Nanobody recognition of a DUF86 domain-containing protein

The target was a DUF86 domain-containing protein from Micrococcales, or possibly one domain of it: MSEDRSSPSEVVEALRRALAQCQHITGVGQSRFMSEDLDGQVLRLAGERLIITVQAALDDLSMPFLDANADLPFHLVRGMRNRLAHGYDDIDPAIVWATLAGRLPDFIVEVTRRLEVQS

The starting binder was a nanobody (VHH) of 121 residues: QVQLQESGGGLVQAGGSLRLSCAASGRDFIINELGWYRQAPGKERELVATIGRAGMINYADSVRGRFTIARDNAKNTVYLQMNSLNPEDTAVYYCNAYALKIGTVGLYNYWGQGTQVTVSS

Here is the predicted structure of the unmutated complex.
Amino acid sequence: MSEDRSSPSEVVEALRRALAQCQHITGVGQSRFMSEDLDGQVLRLAGERLIITVQAALDDLSMPFLDANADLPFHLVRGMRNRLAHGYDDIDPAIVWATLAGRLPDFIVEVTRRLEVQS
Amino acid sequence: QVQLQESGGGLVQAGGSLRLSCAASGRDFIINELGWYRQAPGKERELVATIGRAGMINYADSVRGRFTIARDNAKNTVYLQMNSLNPEDTAVYYCNAYALKIGTVGLYNYWGQGTQVTVSS
């Protein structure tokens, strides 16, 4: 009888991939990300999906790790994922951009660093 | 590859202050986090403070309230203002960059050569 939770190293790998994807998407620049053509629409869809993917990786973190690192804004990532997953309200693309360009990368880097030290 | 150049270490009396600087340079990397670690003789290297590209800051409990980290993204430079120094802060201080190689999932730590901080009683 096995619990199918990803190990800390598997979470780190998922977060590193998500970080690289964040930075690839934002590497096109804000104006391209915000464009109204199909290229912009695809970039925004990819960015929104990436937030959902990050939260899925975070769901595998242990309760002791979450408790010890409660200073990190896990609730902000979960809140954004919940809005995106329900699909009823468009999130302001500028907020999605700001998340991908700075806040989410900073969060991912710090969670990764703590996982590598605390595991 | 990222290269780090520290400056600002030295000898100071207890209660005094020092400001460390570290300039980062490199191609094909995004420097996601800059920070300071320290290593006293006979001890393991320990976190002092880190700062992310968007300004997320972490401090070791032992320095919180006394040390302030700041980052200038335009210059790729990180600073550590150390106030109310005590002899237990004596260590070699290392600059660290935690950086993503563009086009890969490779996330790497880069270290400076270190700068000595000595706090006399």
């Amino acid at each position: 009888m096995s619990e199918d939770r990803s190990s800390p190293s598997e979470v780190v790998e998922a977060l590193r991939r998500a970080l690289a994807q964040c930075q690839h998407i934002t590497g096109v620049g804000q104006s391209r990300f915000m464009s109204e053509d199909l290229d912009g629409q695809v970039l925004r869809l990819a960015g929104e999906r990436l937030i959902i993917t990050v939260q899925a990786a975070l769901d595998d973190l242990s309760m002791p790790f979450l408790d010890a690192n409660a200073d990190l804004p896990f609730h902000l990532v979960r809140g954004m994922r919940n809005r995106l997953a329900h699909g009823y309200d468009d999130i302001d693309p500028a907020i999605v951009w700001a998340t991908l360009a700075g806040r989410l990368p900073d969060f991912i880097v710090e969670v990764t660093r703590r996982l590598e030290v605390q595991s | 590859q990222v290269q780090l150049q520290e400056s600002g270490g030295g000898l100071v009396q207890a209660g005094g202050s020092l400001r460390l600087s570290c300039a980062a340079s490199g191609r094909d990397f995004i420097i996601n986090e800059l920070g300071w670690y320290r290593q006293a003789p006979g001890k393991e290297r320990e976190l002092v403070a880190t700062i992310g590209r968007a300004g997320m800051i972490n401090y070791a409990d032992s320095v919180r309230g006394r040390f302030t980290i700041a980052r200038d993204n335009a210059k790729n430079t990180v600073y550590l203002q150390m106030n109310s120094l005590n002899p237990e802060d004596t260590a070699v201080y290392y600059c660290n960059a935690y950086a993503l190689k563009i086009g890969t999932v490779g996330l790497y730590n880069y270290w400076g050569q270190g700068t000595q901080v000595t706090v006399s009683s």

The site was largely helical and rich in charge. Numbered sequentially along each chain, with no antibody scheme applied, it comprised target residues from Arg16 to His24 and from Gly102 to Glu116, with a loop at Asp71 to Pro73. The binder's CDR2 made backbone hydrogen bonds to target Asp106, while CDR1 and CDR3 each reached both helical stretches. All structures and changes in binding described here came from computation, not experiment.

The first variant, Y98N in the binder's CDR3, was far less likely to bind than the starting design, by the model. Tyr98 had rested against target Val109 and Arg113 and formed a hydrogen bond with Glu116. With asparagine, no reliable binding arrangement emerged. The short amide probably could neither cover the same surface nor reach the glutamate.

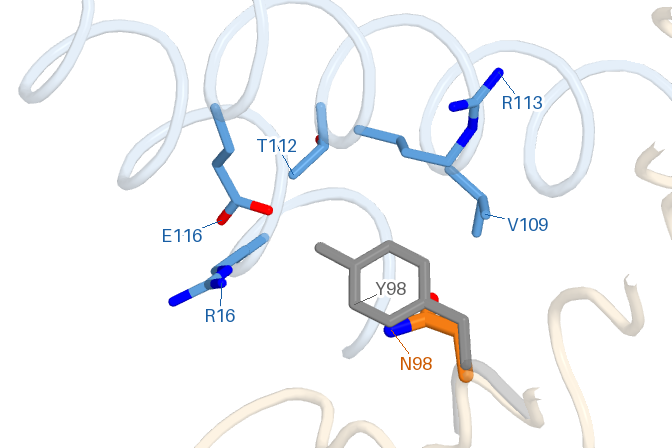
Y98N laid onto the earlier pose, with the old side chain in gray, the new one in orange, and target Arg16, Val109, Thr112, Arg113 and Glu116 in blue. In every panel, a dashed line is a polar contact in that particular model; only those that persist from model to model count as bonds in the text.

V105E, also in CDR3, was predicted to weaken binding greatly. Val105 had lain against target Arg17, and although a glutamate might have paired with that arginine, the variant could not be placed with confidence. A neighboring opposite charge was apparently not enough to make a carboxylate suit this position.

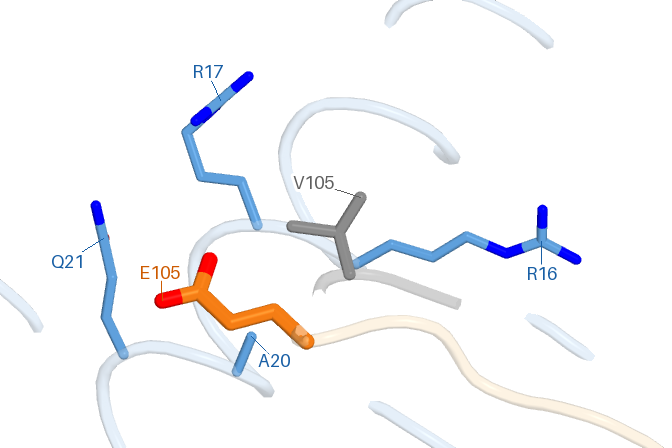
V105E laid onto the earlier pose, beside target Arg16, Arg17, Ala20 and Gln21.

The predicted effect of G103N in CDR3 was positive, and this variant became the best design so far. Gly103 had made no lasting contact, whereas the asparagine grazed target His24. Elsewhere, binder Asn32 gained a hydrogen bond to target Gln23, and binder Asn58 lost its packing against target Glu110. With so light a direct contact, the benefit may have come from a change in the loop's preferred shape.

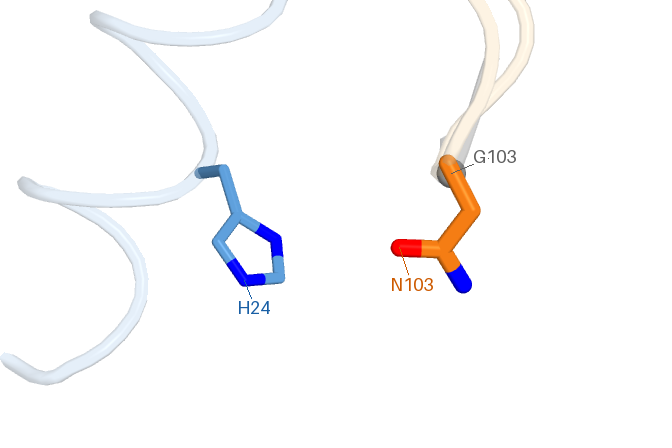
G103N beside target His24.

N109D, made on this new background, was far inferior by the score. Binder Asn109 in CDR3 had only brushed target Arg113, and the aspartate variant gave no dependable complex. The replacement added a negative charge with little change in shape, but the faint original contact did not explain so large a loss.

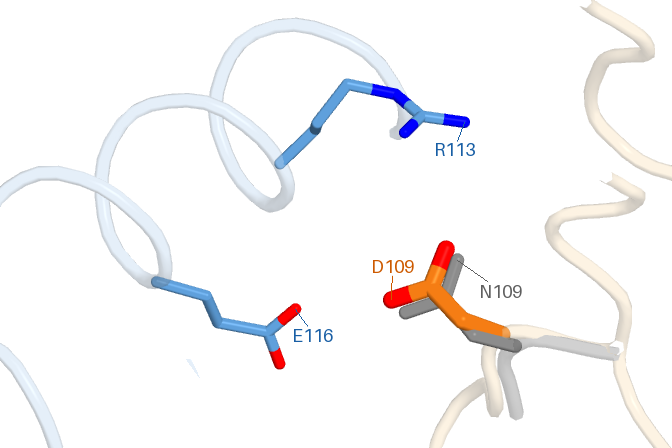
N109D laid onto the earlier pose, near target Arg113 and Glu116.

With E33R in CDR1, the predicted effect was strongly negative. Glu33 had packed against target Val109 and formed a salt bridge with Arg113, while lying close to the like charge of Glu110. The arginine variant had no convincing pose. Reversing the charge presumably set a long, positive side chain against target Arg113, at a cost exceeding any attraction to Glu110.

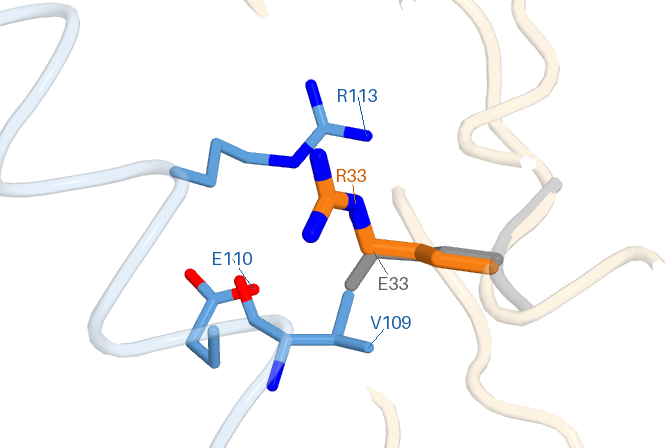
E33R laid onto the earlier pose, with target Val109, Glu110 and Arg113.

T104V in CDR3 was predicted to weaken binding. Threonine and valine alike only skimmed target Ala20, and binder Asn58 even regained its packing against target Glu110. The contacts therefore did not account for the result, although the threonine hydroxyl may have been better suited to a position at the rim of the interface.

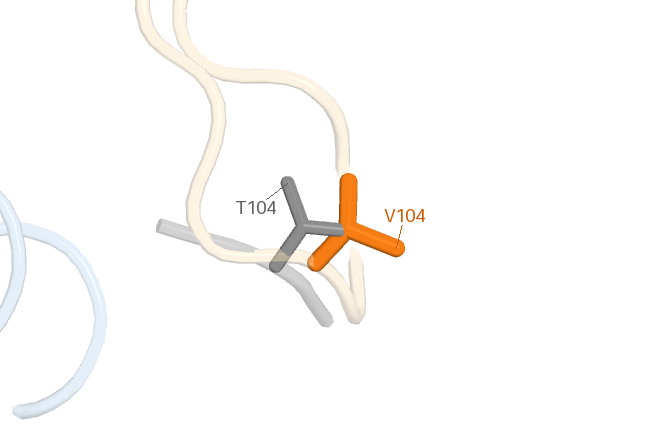
T104V, with no target residue close enough to be drawn.

The CDR2 variant M56F was inferior by the score. Met56 had fitted against target Asp106, Phe107 and Glu110. Phenylalanine kept the backbone hydrogen bond to Asp106 and the packing against both acidic residues, but touched target Leu72 in place of Phe107, while binder Leu100 lost contact with target Leu19. The rigid ring seemed to settle differently from the flexible methionine.

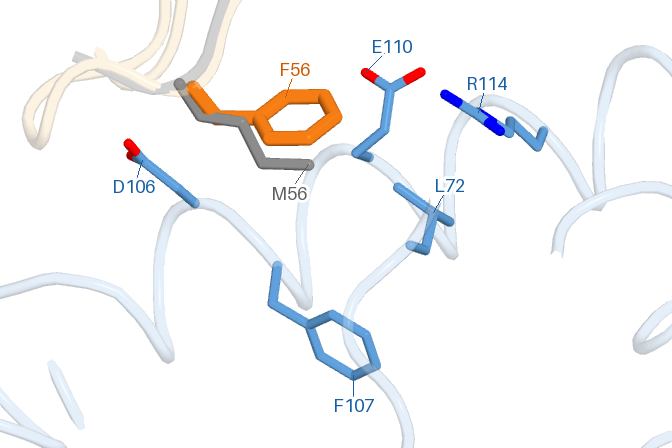
M56F among target Leu72, Asp106, Phe107, Glu110 and Arg114.

By the model, N96A made the nanobody much less likely to bind. Asn96, at the base of CDR3, had formed a hydrogen bond with target Arg113, and the alanine variant could not be positioned reliably. A methyl group cannot accept a hydrogen bond, so the result suggested that this arginine needed its polar partner.

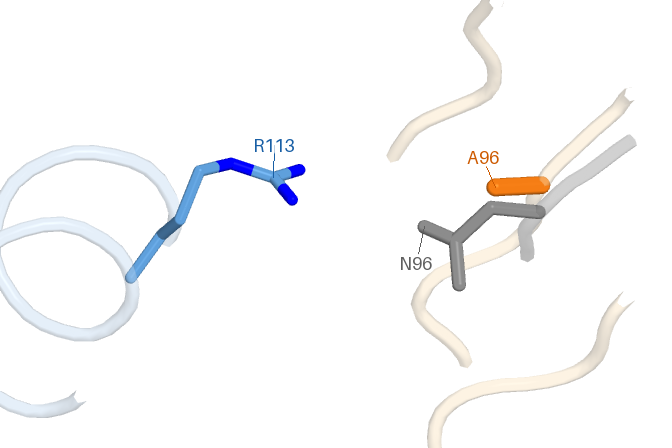
N96A beside target Arg113.

A54L in CDR2 had a large negative predicted effect. Ala54 had sat against target Gly102, with a backbone hydrogen bond to Asp106. No trustworthy complex was obtained with leucine. A glycine in a helix allows a partner to approach closely, and the larger side chain probably obstructed that approach.

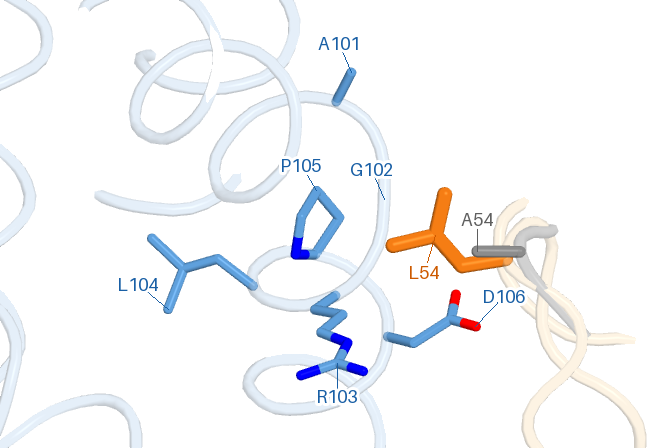
A54L laid onto the earlier pose, along target Ala101 to Asp106.

V105T was predicted to strengthen binding and joined G103N in the best design so far. Threonine lay against target Arg17 just as valine had, so the contacts offered no clear cause. It plausibly succeeded where glutamate had failed because it kept the compact, branched shape while offering an uncharged polar group to polar surroundings.

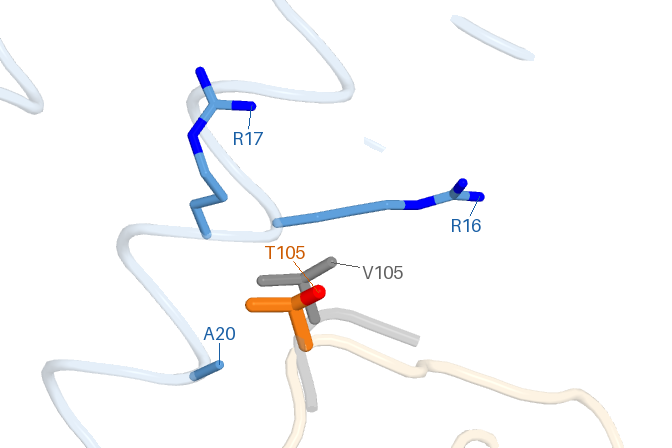
V105T with target Arg16, Arg17 and Ala20.

L100P in CDR3 was far inferior to that design by the score. Leu100 had rested on target Ala20 and Gln23, but proline made no persistent contact, and binder Ile30 also lost its hold on target Gln23. Besides removing the projecting hydrophobic side chain, proline may have distorted the loop by restricting its backbone.

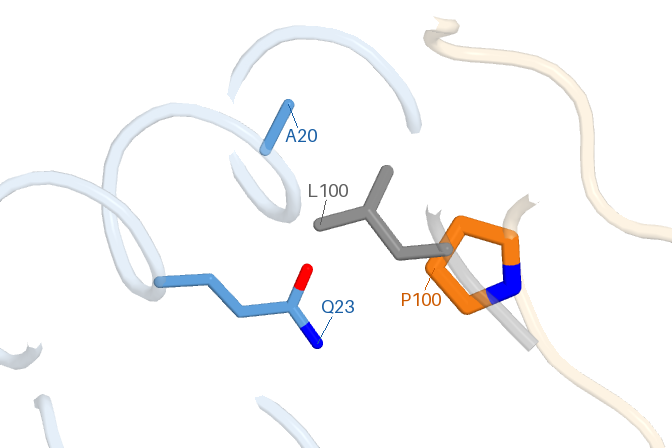
L100P near target Ala20 and Gln23.

At the same position, L100I left the nanobody less likely to bind, by the model. Isoleucine touched target Leu19 and Ala20 but no longer Gln23, and the hydrogen bond from binder Asn32 to that glutamine disappeared. Since leucine and isoleucine are isomers, the placement of the branch appeared to matter as well as hydrophobicity.

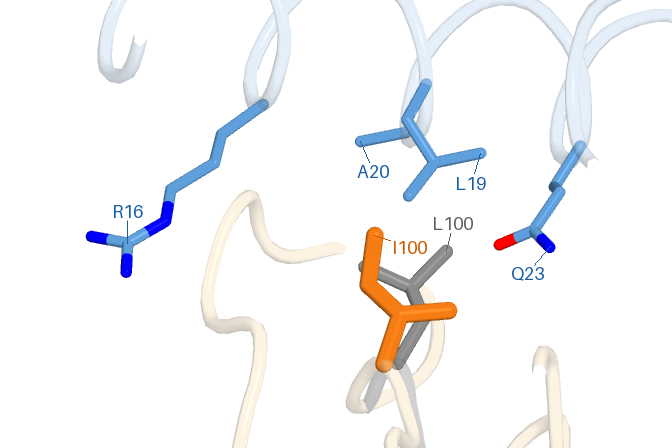
L100I among target Arg16, Leu19, Ala20 and Gln23.

T50A in CDR2 was predicted to weaken binding sharply. Thr50 had made only glancing contact with target Glu110 and Arg113, yet the variant had no well-defined pose. Those contacts did not explain the size of the effect, and the threonine may instead have supported neighboring binder side chains.

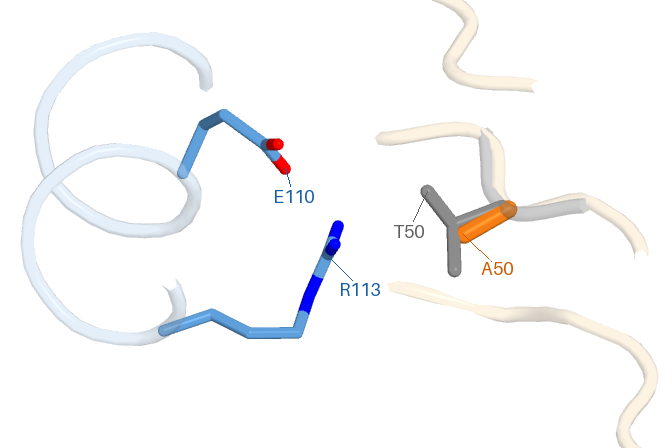
T50A laid onto the earlier pose, near target Glu110 and Arg113.

For A54N, the predicted effect was strongly negative. The close fit of Ala54 against target Gly102, with its backbone bond to Asp106, gave way to an uncertain placement of the binder. Polar asparagine thus fared like nonpolar leucine, which pointed to size as the likely difficulty.

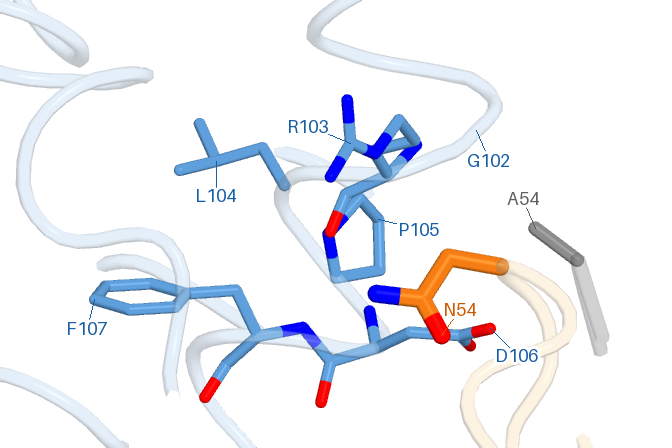
A54N laid onto the earlier pose, along target Gly102 to Phe107.

M56F, tried again with V105T now present, left predicted binding about the same and was not retained. The ring traded methionine's contacts with target Pro73 and Phe107 for one with Leu72, keeping those with Asp106 and Glu110. This time nothing was lost elsewhere, which may explain why the same replacement was better tolerated.

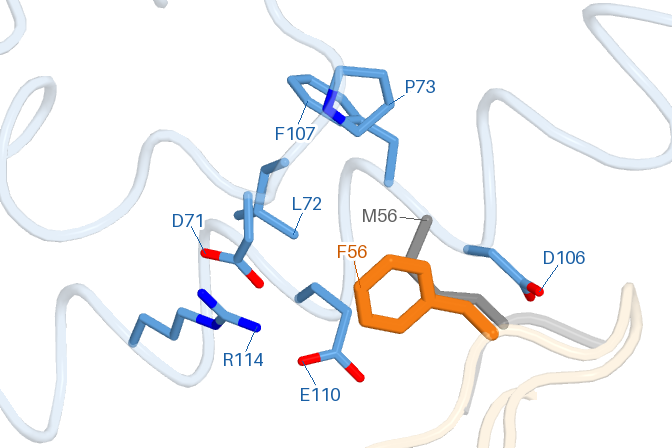
M56F with target Asp71, Leu72, Pro73, Asp106, Phe107, Glu110 and Arg114.

E33L was superior by the score and was carried forward with G103N and V105T. Leucine kept the contact with target Val109 and packed against Arg113 in place of the salt bridge, while the like-charge encounter with Glu110 vanished. Together with E33R, this suggested that either charge met an unfavorable neighbor here, whereas a neutral side chain could exploit the valine and the aliphatic part of the arginine.

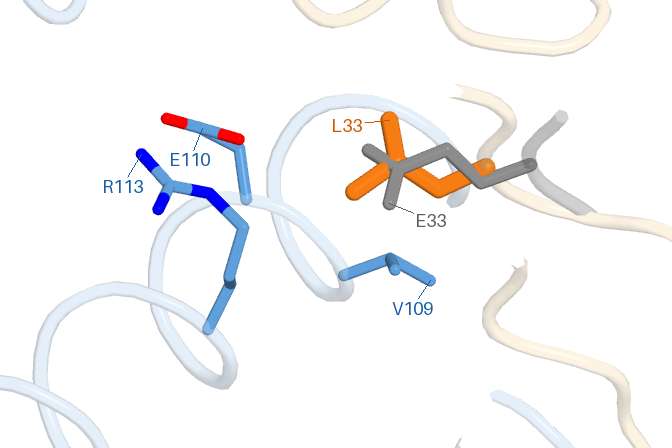
E33L with target Val109, Glu110 and Arg113.

I30K in CDR1 had an essentially neutral predicted effect, and the best design so far kept its isoleucine. Both side chains lay against target Gln23, and in the variant binder Leu107 gained a contact with target Thr112. The hydrocarbon stem of lysine could presumably stand in for isoleucine while its charge faced water.

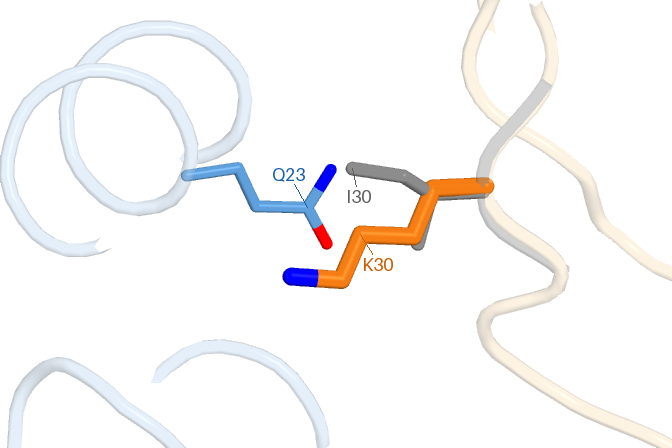
I30K beside target Gln23.

A54V was much less likely to bind, by the model. Valine retained the backbone hydrogen bond to target Asp106 but lost alanine's contact with Gly102, and the binder moved on the target. Even this modest increase in bulk appeared to exceed the available space.

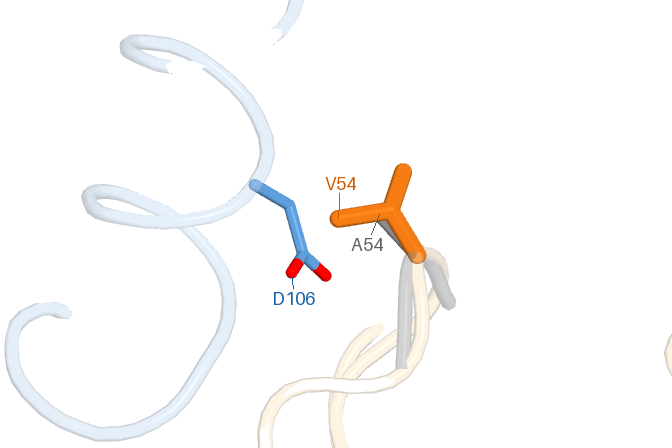
A54V beside target Asp106, with the earlier binder laid onto the new pose.

L100E was predicted to weaken binding greatly. Leucine's contacts with target Leu19, Ala20 and Gln23 were lost, and the binder took up a different position in which glutamate formed a salt bridge with target Arg103. The new ion pair evidently did not compensate for the lost packing.

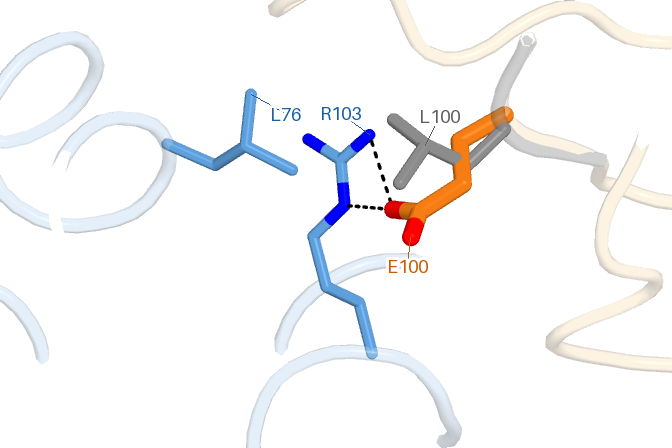
L100E with target Leu76 and Arg103, the earlier binder laid onto the new pose.

The best design overall was E33L+G103N+V105T, which had a confidently predicted interface and was far more likely to bind than the starting nanobody, by the model. Its sequence was: QVQLQESGGGLVQAGGSLRLSCAASGRDFIINLLGWYRQAPGKERELVATIGRAGMINYADSVRGRFTIARDNAKNTVYLQMNSLNPEDTAVYYCNAYALKINTTGLYNYWGQGTQVTVSS

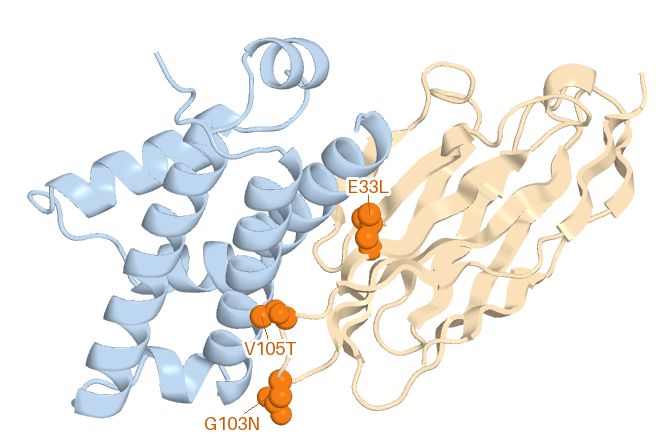
The whole final complex, with the target in pale blue, the binder in pale orange and the side chains of E33L+G103N+V105T as orange spheres.

Taken together, the predictions favored a binder that surrounded target Val109 and Arg113 with neutral packing surfaces and hydrogen-bond partners. Binder Leu33 and Tyr98 covered both residues, with the tyrosine also bonding to target Glu116, while framework Leu47 and Tyr37 met the arginine. In CDR2, the backbone from Arg53 to Met56 engaged target Asp106, and Asn58 bonded to target Glu110 and Arg114. This arrangement favored a small alanine at binder position 54 and gained nothing from a ring at 56. Against the other helical stretch, the preferred binder residues were leucine at 100, asparagine at 103 and threonine at 104 and 105, with Leu107 lying on target Arg16 and Leu19.

The predictions disfavored added bulk at binder position 54, the shortening of Tyr98, Asn96 or Thr50, proline or isoleucine at 100, arginine at 33, and acidic side chains at 100, 105 or 109. Although the site was rich in charge, the modelled gains all came from uncharged side chains.